The surface covered by the binder was a largely helical patch on a STAS domain-containing protein from Streptomyces, where a tryptophan lay among alanines, glutamates and arginines. The binder was a 70-residue minibinder that faced this patch with its first two helices. All structures and binding effects described here, however plausible, were computed predictions and were not measured.

Target sequence: MLLSHLFDGGVLIVRLHEGLDVGTRGAAVWEFEALLGSYRPRTVVMELPPAAGAAVVSTVLRAERLCRAAGASLALVARHLSEAQGALRSHGLEVHATASQAIQSVESARSDADRDAAAA

Starting binder sequence: SEYERLRRLALFIRSKARRIRDDSSADAEQIRQDAREALRYYVEKYRRRAGTAENRELARLFQEVLDEIN

In silico complex, binder last:
Amino acid sequence: MLLSHLFDGGVLIVRLHEGLDVGTRGAAVWEFEALLGSYRPRTVVMELPPAAGAAVVSTVLRAERLCRAAGASLALVARHLSEAQGALRSHGLEVHATASQAIQSVESARSDADRDAAAA
Amino acid sequence: SEYERLRRLALFIRSKARRIRDDSSADAEQIRQDAREALRYYVEKYRRRAGTAENRELARLFQEVLDEIN
Repeated sequence: MLLSHLFDGGVLIVRLHEGLDVGTRGAAVWEFEALLGSYRPRTVVMELPPAAGAAVVSTVLRAERLCRAAGASLALVARHLSEAQGALRSHGLEVHATASQAIQSVESARSDADRDAAAA
Repeated sequence: SEYERLRRLALFIRSKARRIRDDSSADAEQIRQDAREALRYYVEKYRRRAGTAENRELARLFQEVLDEIN
């Protein structure tokens, strides 16, 4: 598998493995789409591999579109410095140092949206 | 298990390919091409690891899906 995962409390945590490159990107996206269908998570936390490059950026951008179509929030975690972080930020995606920070960021944004919707 | 997840993945790809079988759009053709690339990767991977019955079955299943899409 190009991905490993854990599902708990509506949160799907996905780790992208180092074997992800241009030749395996399509398989990784299919694995991710299958996980979304199986768990229907509220929130996805995606952990980038240590030496993340262009194939990882492409995979994350495709995953973001899949999450948006499924009504799921996506948060990114990178434990190591890589060129992928800058590229992802240039696409408007936040990258957090830990899963806890990523989850908190997504939950804060969701709570604010719920309050705004209720006030309307 | 990983075997069950991969088996479900193969069936998931097959199901989606069948739903778009008659779709001639550029988006549908990209989905089919991405599926062919993914299926070739899994067929090769599990043929090289065909020492277990599970891996032989995975290679066979992914090949069957690939043949259906081609």

Each mutant was compared with the parent sequence, meaning the best design up to that point. In the first, N70S, predicted binding was essentially unchanged. The binder's last residue lay in a loop, and neither asparagine nor serine engaged the target there. A hydrogen bond from binder R5 to target H5 disappeared at no evident cost. The substitution was not kept.

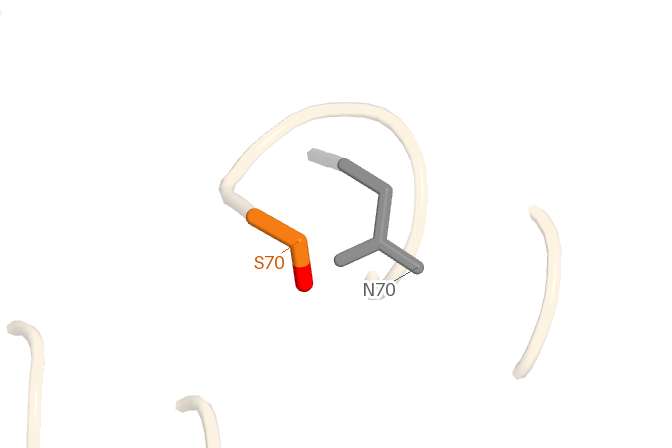
N70S, with no target residue near enough to draw; close-ups show the old side chain in gray, the new one in orange and target residues in blue. Only one of the repeated predictions is pictured each time, with dashes for its possible hydrogen bonds; the description keeps to bonds found in a majority of the models.

Together, F12E and Y42D greatly reduced predicted binding and were discarded. On binder helix 1, F12 had rested against target W30, E33 and A34. On helix 2, Y42 had covered target A27 and hydrogen-bonded to target E31. The mutant could not be placed reliably. Both substitutions put an acid near a target glutamate, so repulsion may have compounded the loss of aromatic packing.

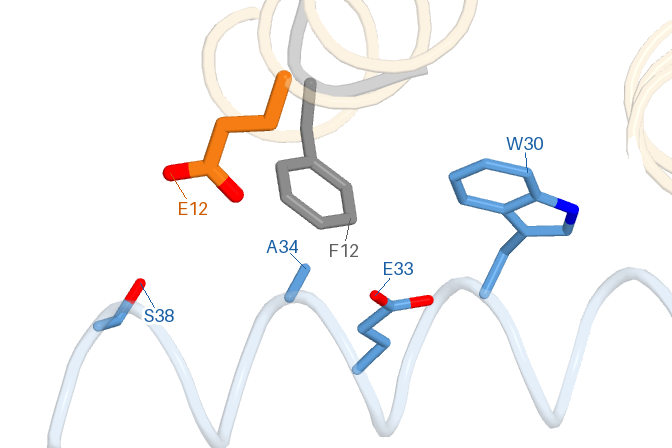
F12E laid onto the parent's pose, with target W30, E33, A34 and S38.

A17M left predicted binding about the same. The methionine reached from helix 1 to target W30, which alanine had not done, but the extra contact brought no clear benefit and A17 was retained.

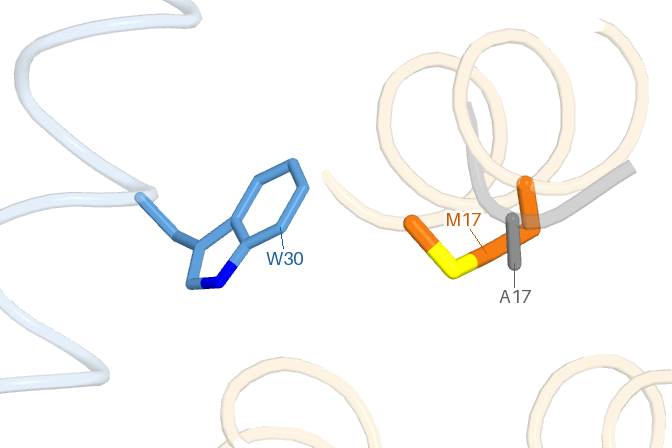
A17M with target W30.

With A35L, predicted binding was sharply reduced. Binder A35 had sat directly against target W30, and no dependable complex emerged with leucine. The small alanine, which stayed, probably left room for the indole ring that a larger side chain took away.

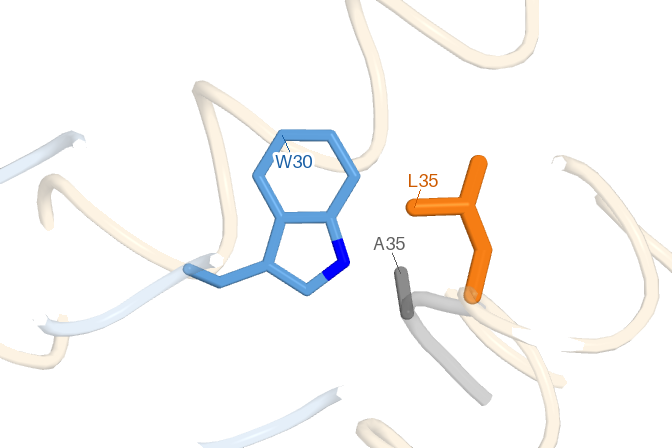
A35L with target W30.

Y42L alone strongly reduced predicted binding and was rejected. The binder's position became uncertain. Leucine could not donate the tyrosine's hydrogen bond to target E31, and its branched shape was presumably a poor replacement for a flat ring over target A27.

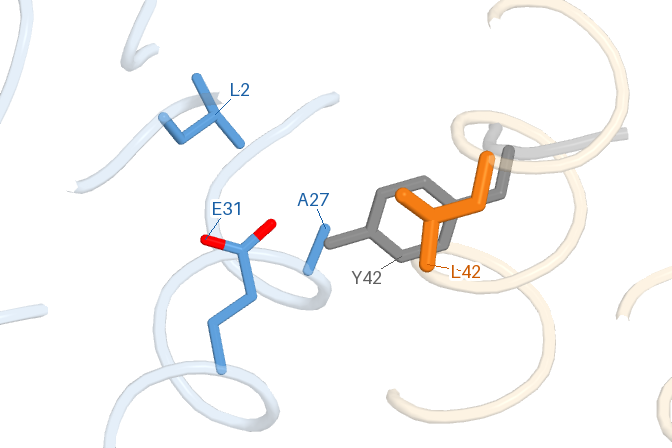
Y42L with target L2, A27 and E31.

The combination of F12M, D27E, Q30E and D34N improved predicted binding. Binder M12, flexible and still nonpolar, kept the phenylalanine's contacts with target W30, E33 and A34. Binder positions 27 and 30, on helix 2, had no persistent partner before or after, while N34 gave up the aspartate's salt bridge to target R62 and only grazed that residue and W30. These contacts did not explain the gain, and no single substitution could be credited. This mutant became the parent sequence.

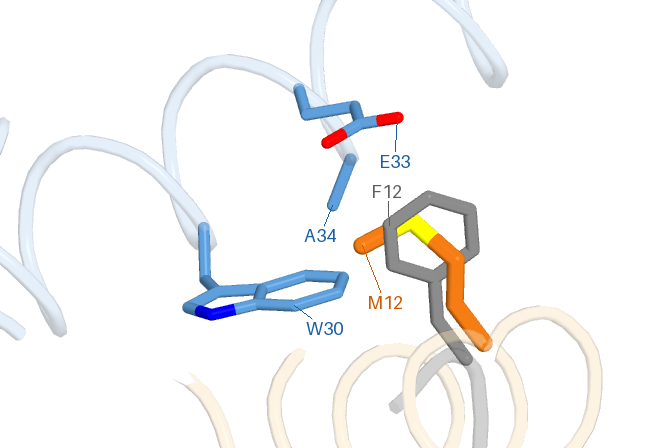
F12M with target W30, E33 and A34.

When Y42L was made in this new background, predicted binding was again greatly reduced. As before, removing the tyrosine that met target A27 and E31 left no trustworthy binding arrangement, so Y42 remained.

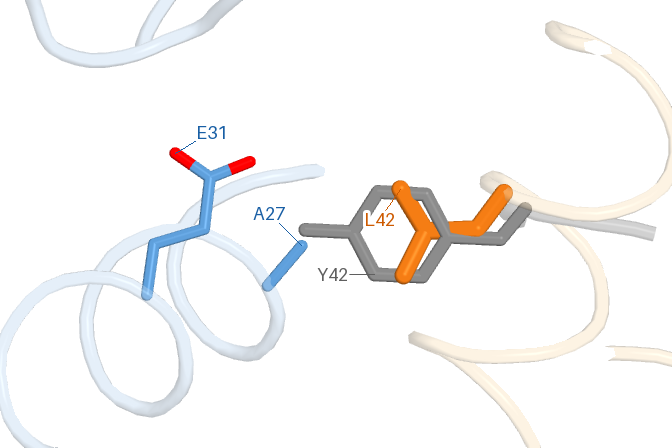
Y42L with target A27 and E31.

A mutant carrying E2Y, K16M, E30Q and N34M had reduced predicted binding. On helix 1, Y2 lost the glutamate's contact with target M1, and M16 stayed against target W30 but could not form the lysine's salt bridge to target E33. On helix 2, Q30 brushed target R65, M34 settled against target R25 and V29, and E37 gained a salt bridge to R25. The lost charge pair may have outweighed these additions, though it was not tested alone. None of the four was carried forward.

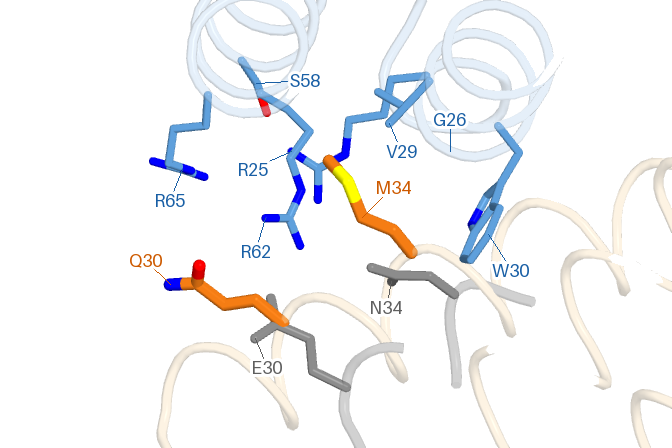
N34M and E30Q with target R25, G26, V29, W30, S58, R62 and R65.

After R5D, predicted binding was effectively unchanged. The aspartate on helix 1 still touched target M1 but lost the arginine's packing and hydrogen bond with target H5. Meanwhile, binder R8 gained a hydrogen bond to target S38 and binder L9 reached target A34, possibly in compensation. The parent sequence stood.

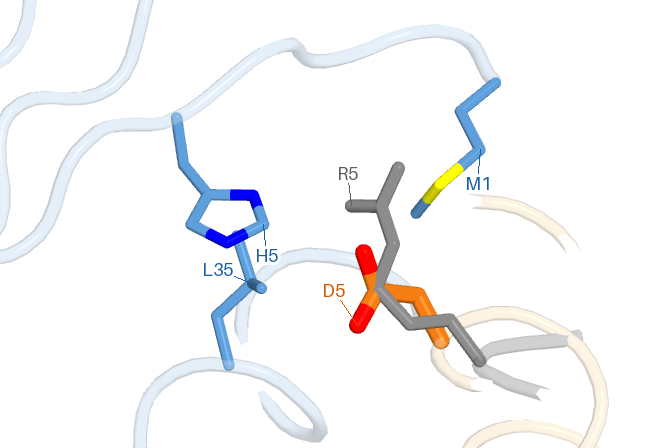
R5D with target M1, H5 and L35.

Four substitutions on helix 1, R8Q, L9Y, M12Q and K16G, severely reduced predicted binding and were dropped. Binder R8 had only skimmed target S38, but L9, M12 and K16 had all lined target W30, with K16 also pairing with target E33. No reliable complex was obtained. Crowding at position 9, added polarity at 12 and a helix-weakening glycine at 16 were all plausible causes.

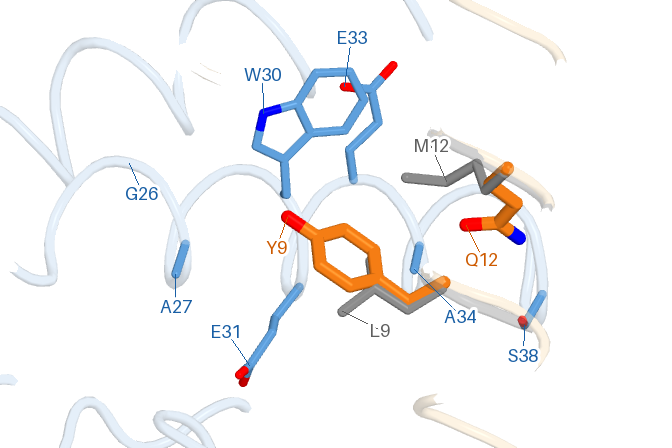
L9Y and M12Q laid onto the parent's pose, with target G26, A27, W30, E31, E33, A34 and S38.

L6F improved predicted binding. Leucine at this helix 1 position had touched target M1, whereas phenylalanine lay against target E31, and binder R5 formed a salt bridge to the same glutamate. Binder E2 and R5 lost their packing with target M1, and binder I31 eased away from target W30. Resting a broad ring on the target helix may have been worth more than holding a chain end that was probably mobile. F6 entered the parent sequence.

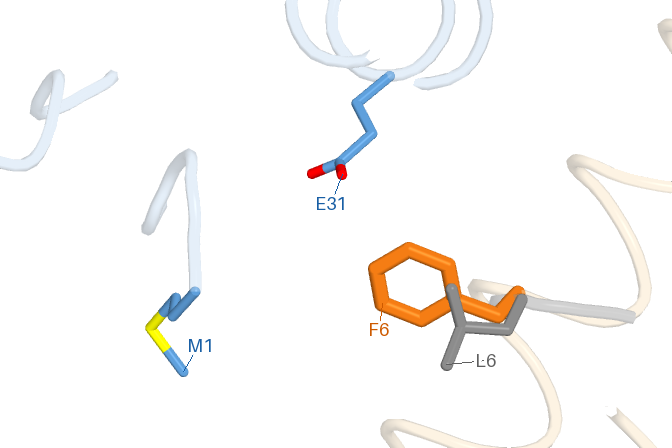
L6F with target M1 and E31.

The same exchange one helical turn along, L9F, greatly reduced predicted binding. Binder L9 had fitted against target W30 and E31, and the mutant had no well-defined position on the target. This site appeared less able to accommodate a rigid ring than position 6, and leucine was kept.

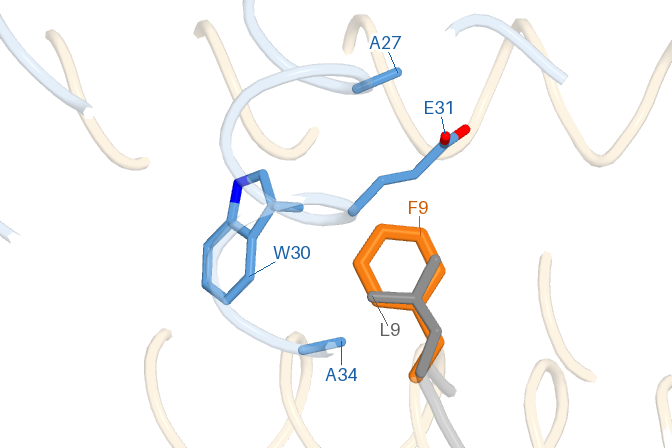
L9F with target A27, W30, E31 and A34.

For Y42F, predicted binding was reduced. The ring still covered target A27, but it lost contact with target E31, along with the hydrogen bonds to that glutamate and to the A27 backbone. The setback was milder than with leucine in earlier parents, suggesting that both ring and hydroxyl contributed. Tyrosine stayed.

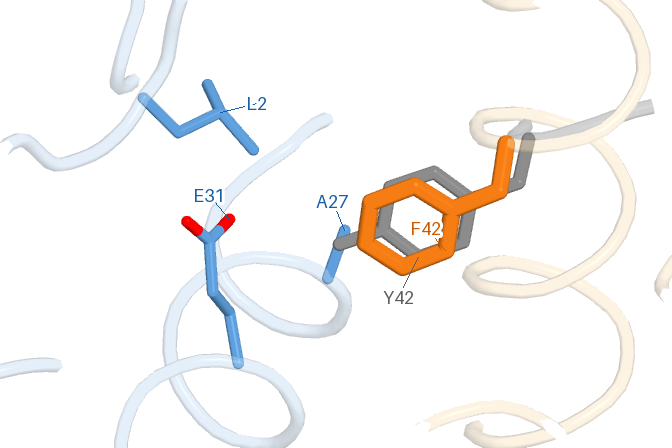
Y42F with target L2, A27 and E31.

Pairing I31V with N34D on helix 2 improved predicted binding. Binder V31 nestled against target W30, which isoleucine had only grazed. Binder N34 had been in marginal contact with target G26 and W30, whereas D34 lay against G26 and formed a salt bridge to target R62. Binder E30 also gained packing with R62 and a salt bridge to target R65, and binder E37 paired with target R25.

Some contacts were lost: binder L9 with target E31, binder A38 with target W30, and the hydrogen bond from binder Y42 to the target A27 backbone. A row of acids facing the target's arginines plausibly outweighed these losses, although the roles of the smaller valine and the restored aspartate were not separated. Both were adopted into the parent sequence.

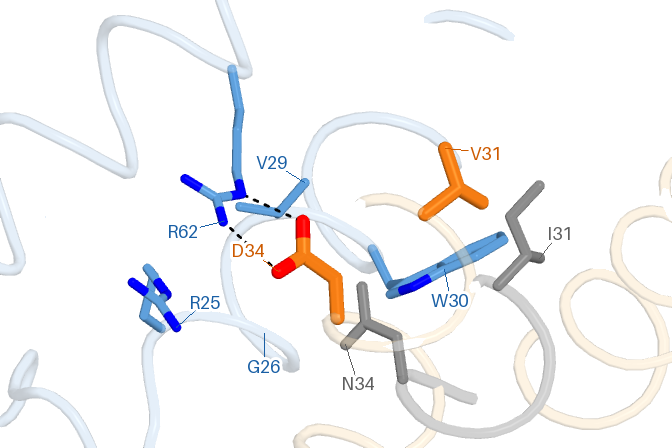
N34D and I31V with target R25, G26, V29, W30 and R62.

With D34Y and A38L, predicted binding was heavily reduced, and the binder could not be positioned with any certainty. Binder D34 and A38 had approached target G26 and A27, whose small size lets a helix come close. Bulkier side chains may have blocked that approach, and tyrosine also removed the charge facing target R62. Neither was kept.

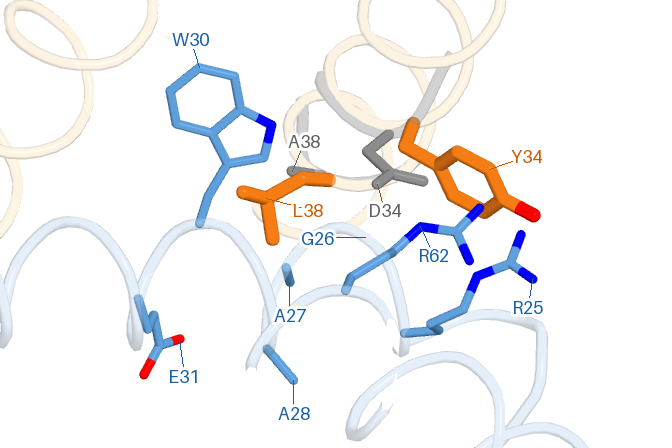
D34Y and A38L laid onto the parent's pose, with target R25, G26, A27, A28, W30, E31 and R62.

The set F6Y, L9I, V31L and D34E greatly reduced predicted binding and was discarded. Binder Y6 added a hydrogen bond to target E31, binder L31 still met target W30, and binder E34 formed salt bridges with target R25 as well as R62. However, binder I9 touched target E31 in place of W30, and binder E30 lost its packing against target R62. A poorer fit around the tryptophan was possible, but the contacts did not account for so large a drop.

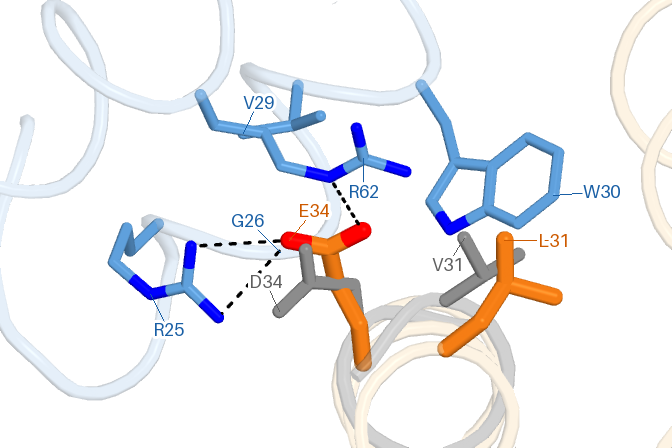
D34E and V31L with target R25, G26, V29, W30 and R62.

Combining L9A, E30K, E37A and Y41F left predicted binding far lower, with no credible bound arrangement. L9A shortened a side chain that had met target W30, E30K put a positive charge opposite target R62 and R65, and E37A removed the partner of target R25. Y41F took the hydroxyl from a ring that had lain on target L2, T24 and A27. Their individual costs were unresolved, and the parent sequence was retained.

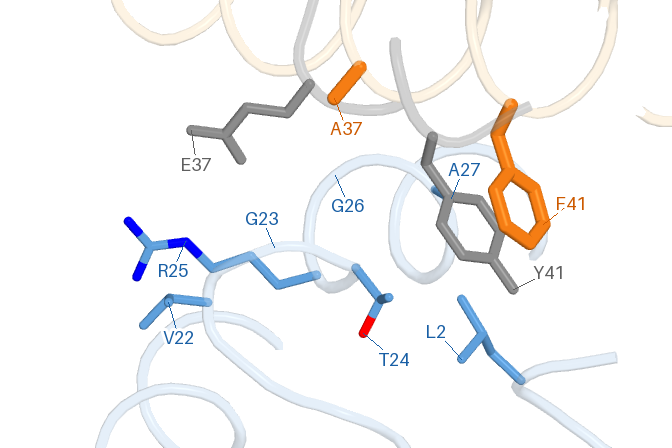
Y41F and E37A with target L2, V22, G23, T24, R25, G26 and A27.

D34G with Y42F strongly reduced predicted binding, and the pair was rejected. Binder F42 again kept target A27 but lost target E31. Glycine gave up the aspartate's contacts with target G26 and R62 and merely brushed W30. Binder E30 lost its packing with target R62 and its salt bridge to R65, and binder V31 slipped off target W30. New contacts from binder R5 and L9 to target H5 and A34, respectively, did not compensate. The drop exceeded that of Y42F alone in the previous parent, suggesting an added cost from glycine, perhaps through lost charge or a looser helix.

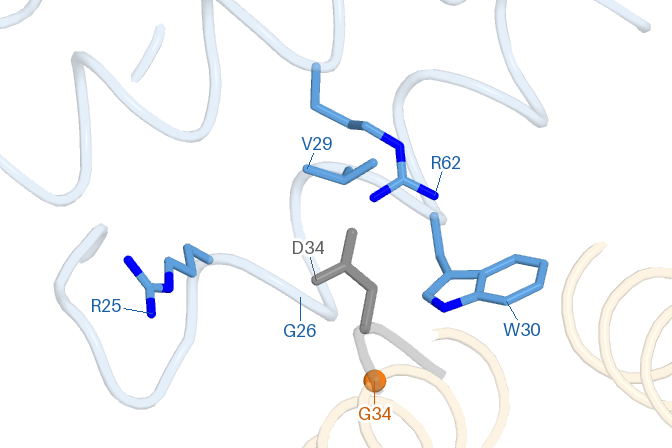
D34G with target R25, G26, V29, W30 and R62.

The best design overall was the mutant produced by I31V and N34D. It differed from the start by L6F, F12M, D27E, Q30E and I31V, with position 34 back at aspartate. Its predicted binding was greatly improved over the starting design, and its interface was modelled with confidence.

Final binder sequence: SEYERFRRLALMIRSKARRIRDDSSAEAEEVRQDAREALRYYVEKYRRRAGTAENRELARLFQEVLDEIN

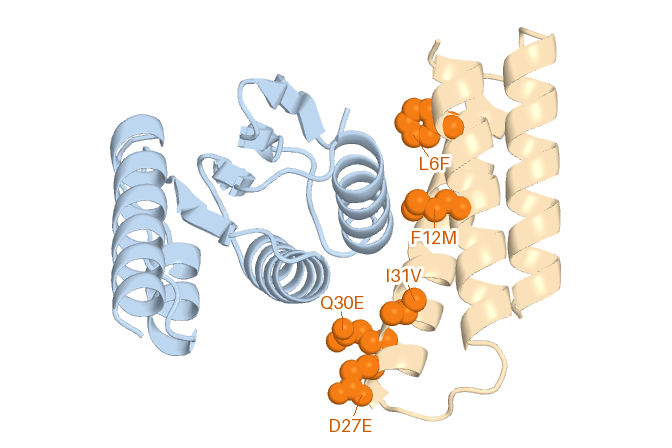
The whole final complex, with the target in pale blue, the binder in pale orange and side chains that differ from the start as orange spheres.

Overall, the predictions favored a binder that enclosed target W30 with closely fitting nonpolar side chains: L9, M12 and I13 on helix 1, and V31 and a small A35 on helix 2. Beside this pocket, binder A38 and Y41 covered target A27. The predictions preferred phenylalanine to leucine at binder position 6, and tyrosine at 42, with its ring on target A27 and its hydroxyl bonded to target E31. Complementary charges lined the edges of the favored design, with binder R5 and K16 facing target E31 and E33, and binder E30, D34 and E37 facing the patch of target R25, R62 and R65.

The clearest things to avoid, judging from predictions for single substitutions, were extra bulk at binder positions 9 and 35 and replacement of Y42. Combined substitutions argued more tentatively against a polar residue at binder position 12, bulk at 34 or 38, glycine within the interface helices, and removal or reversal of the edge charges at 16, 30 and 37.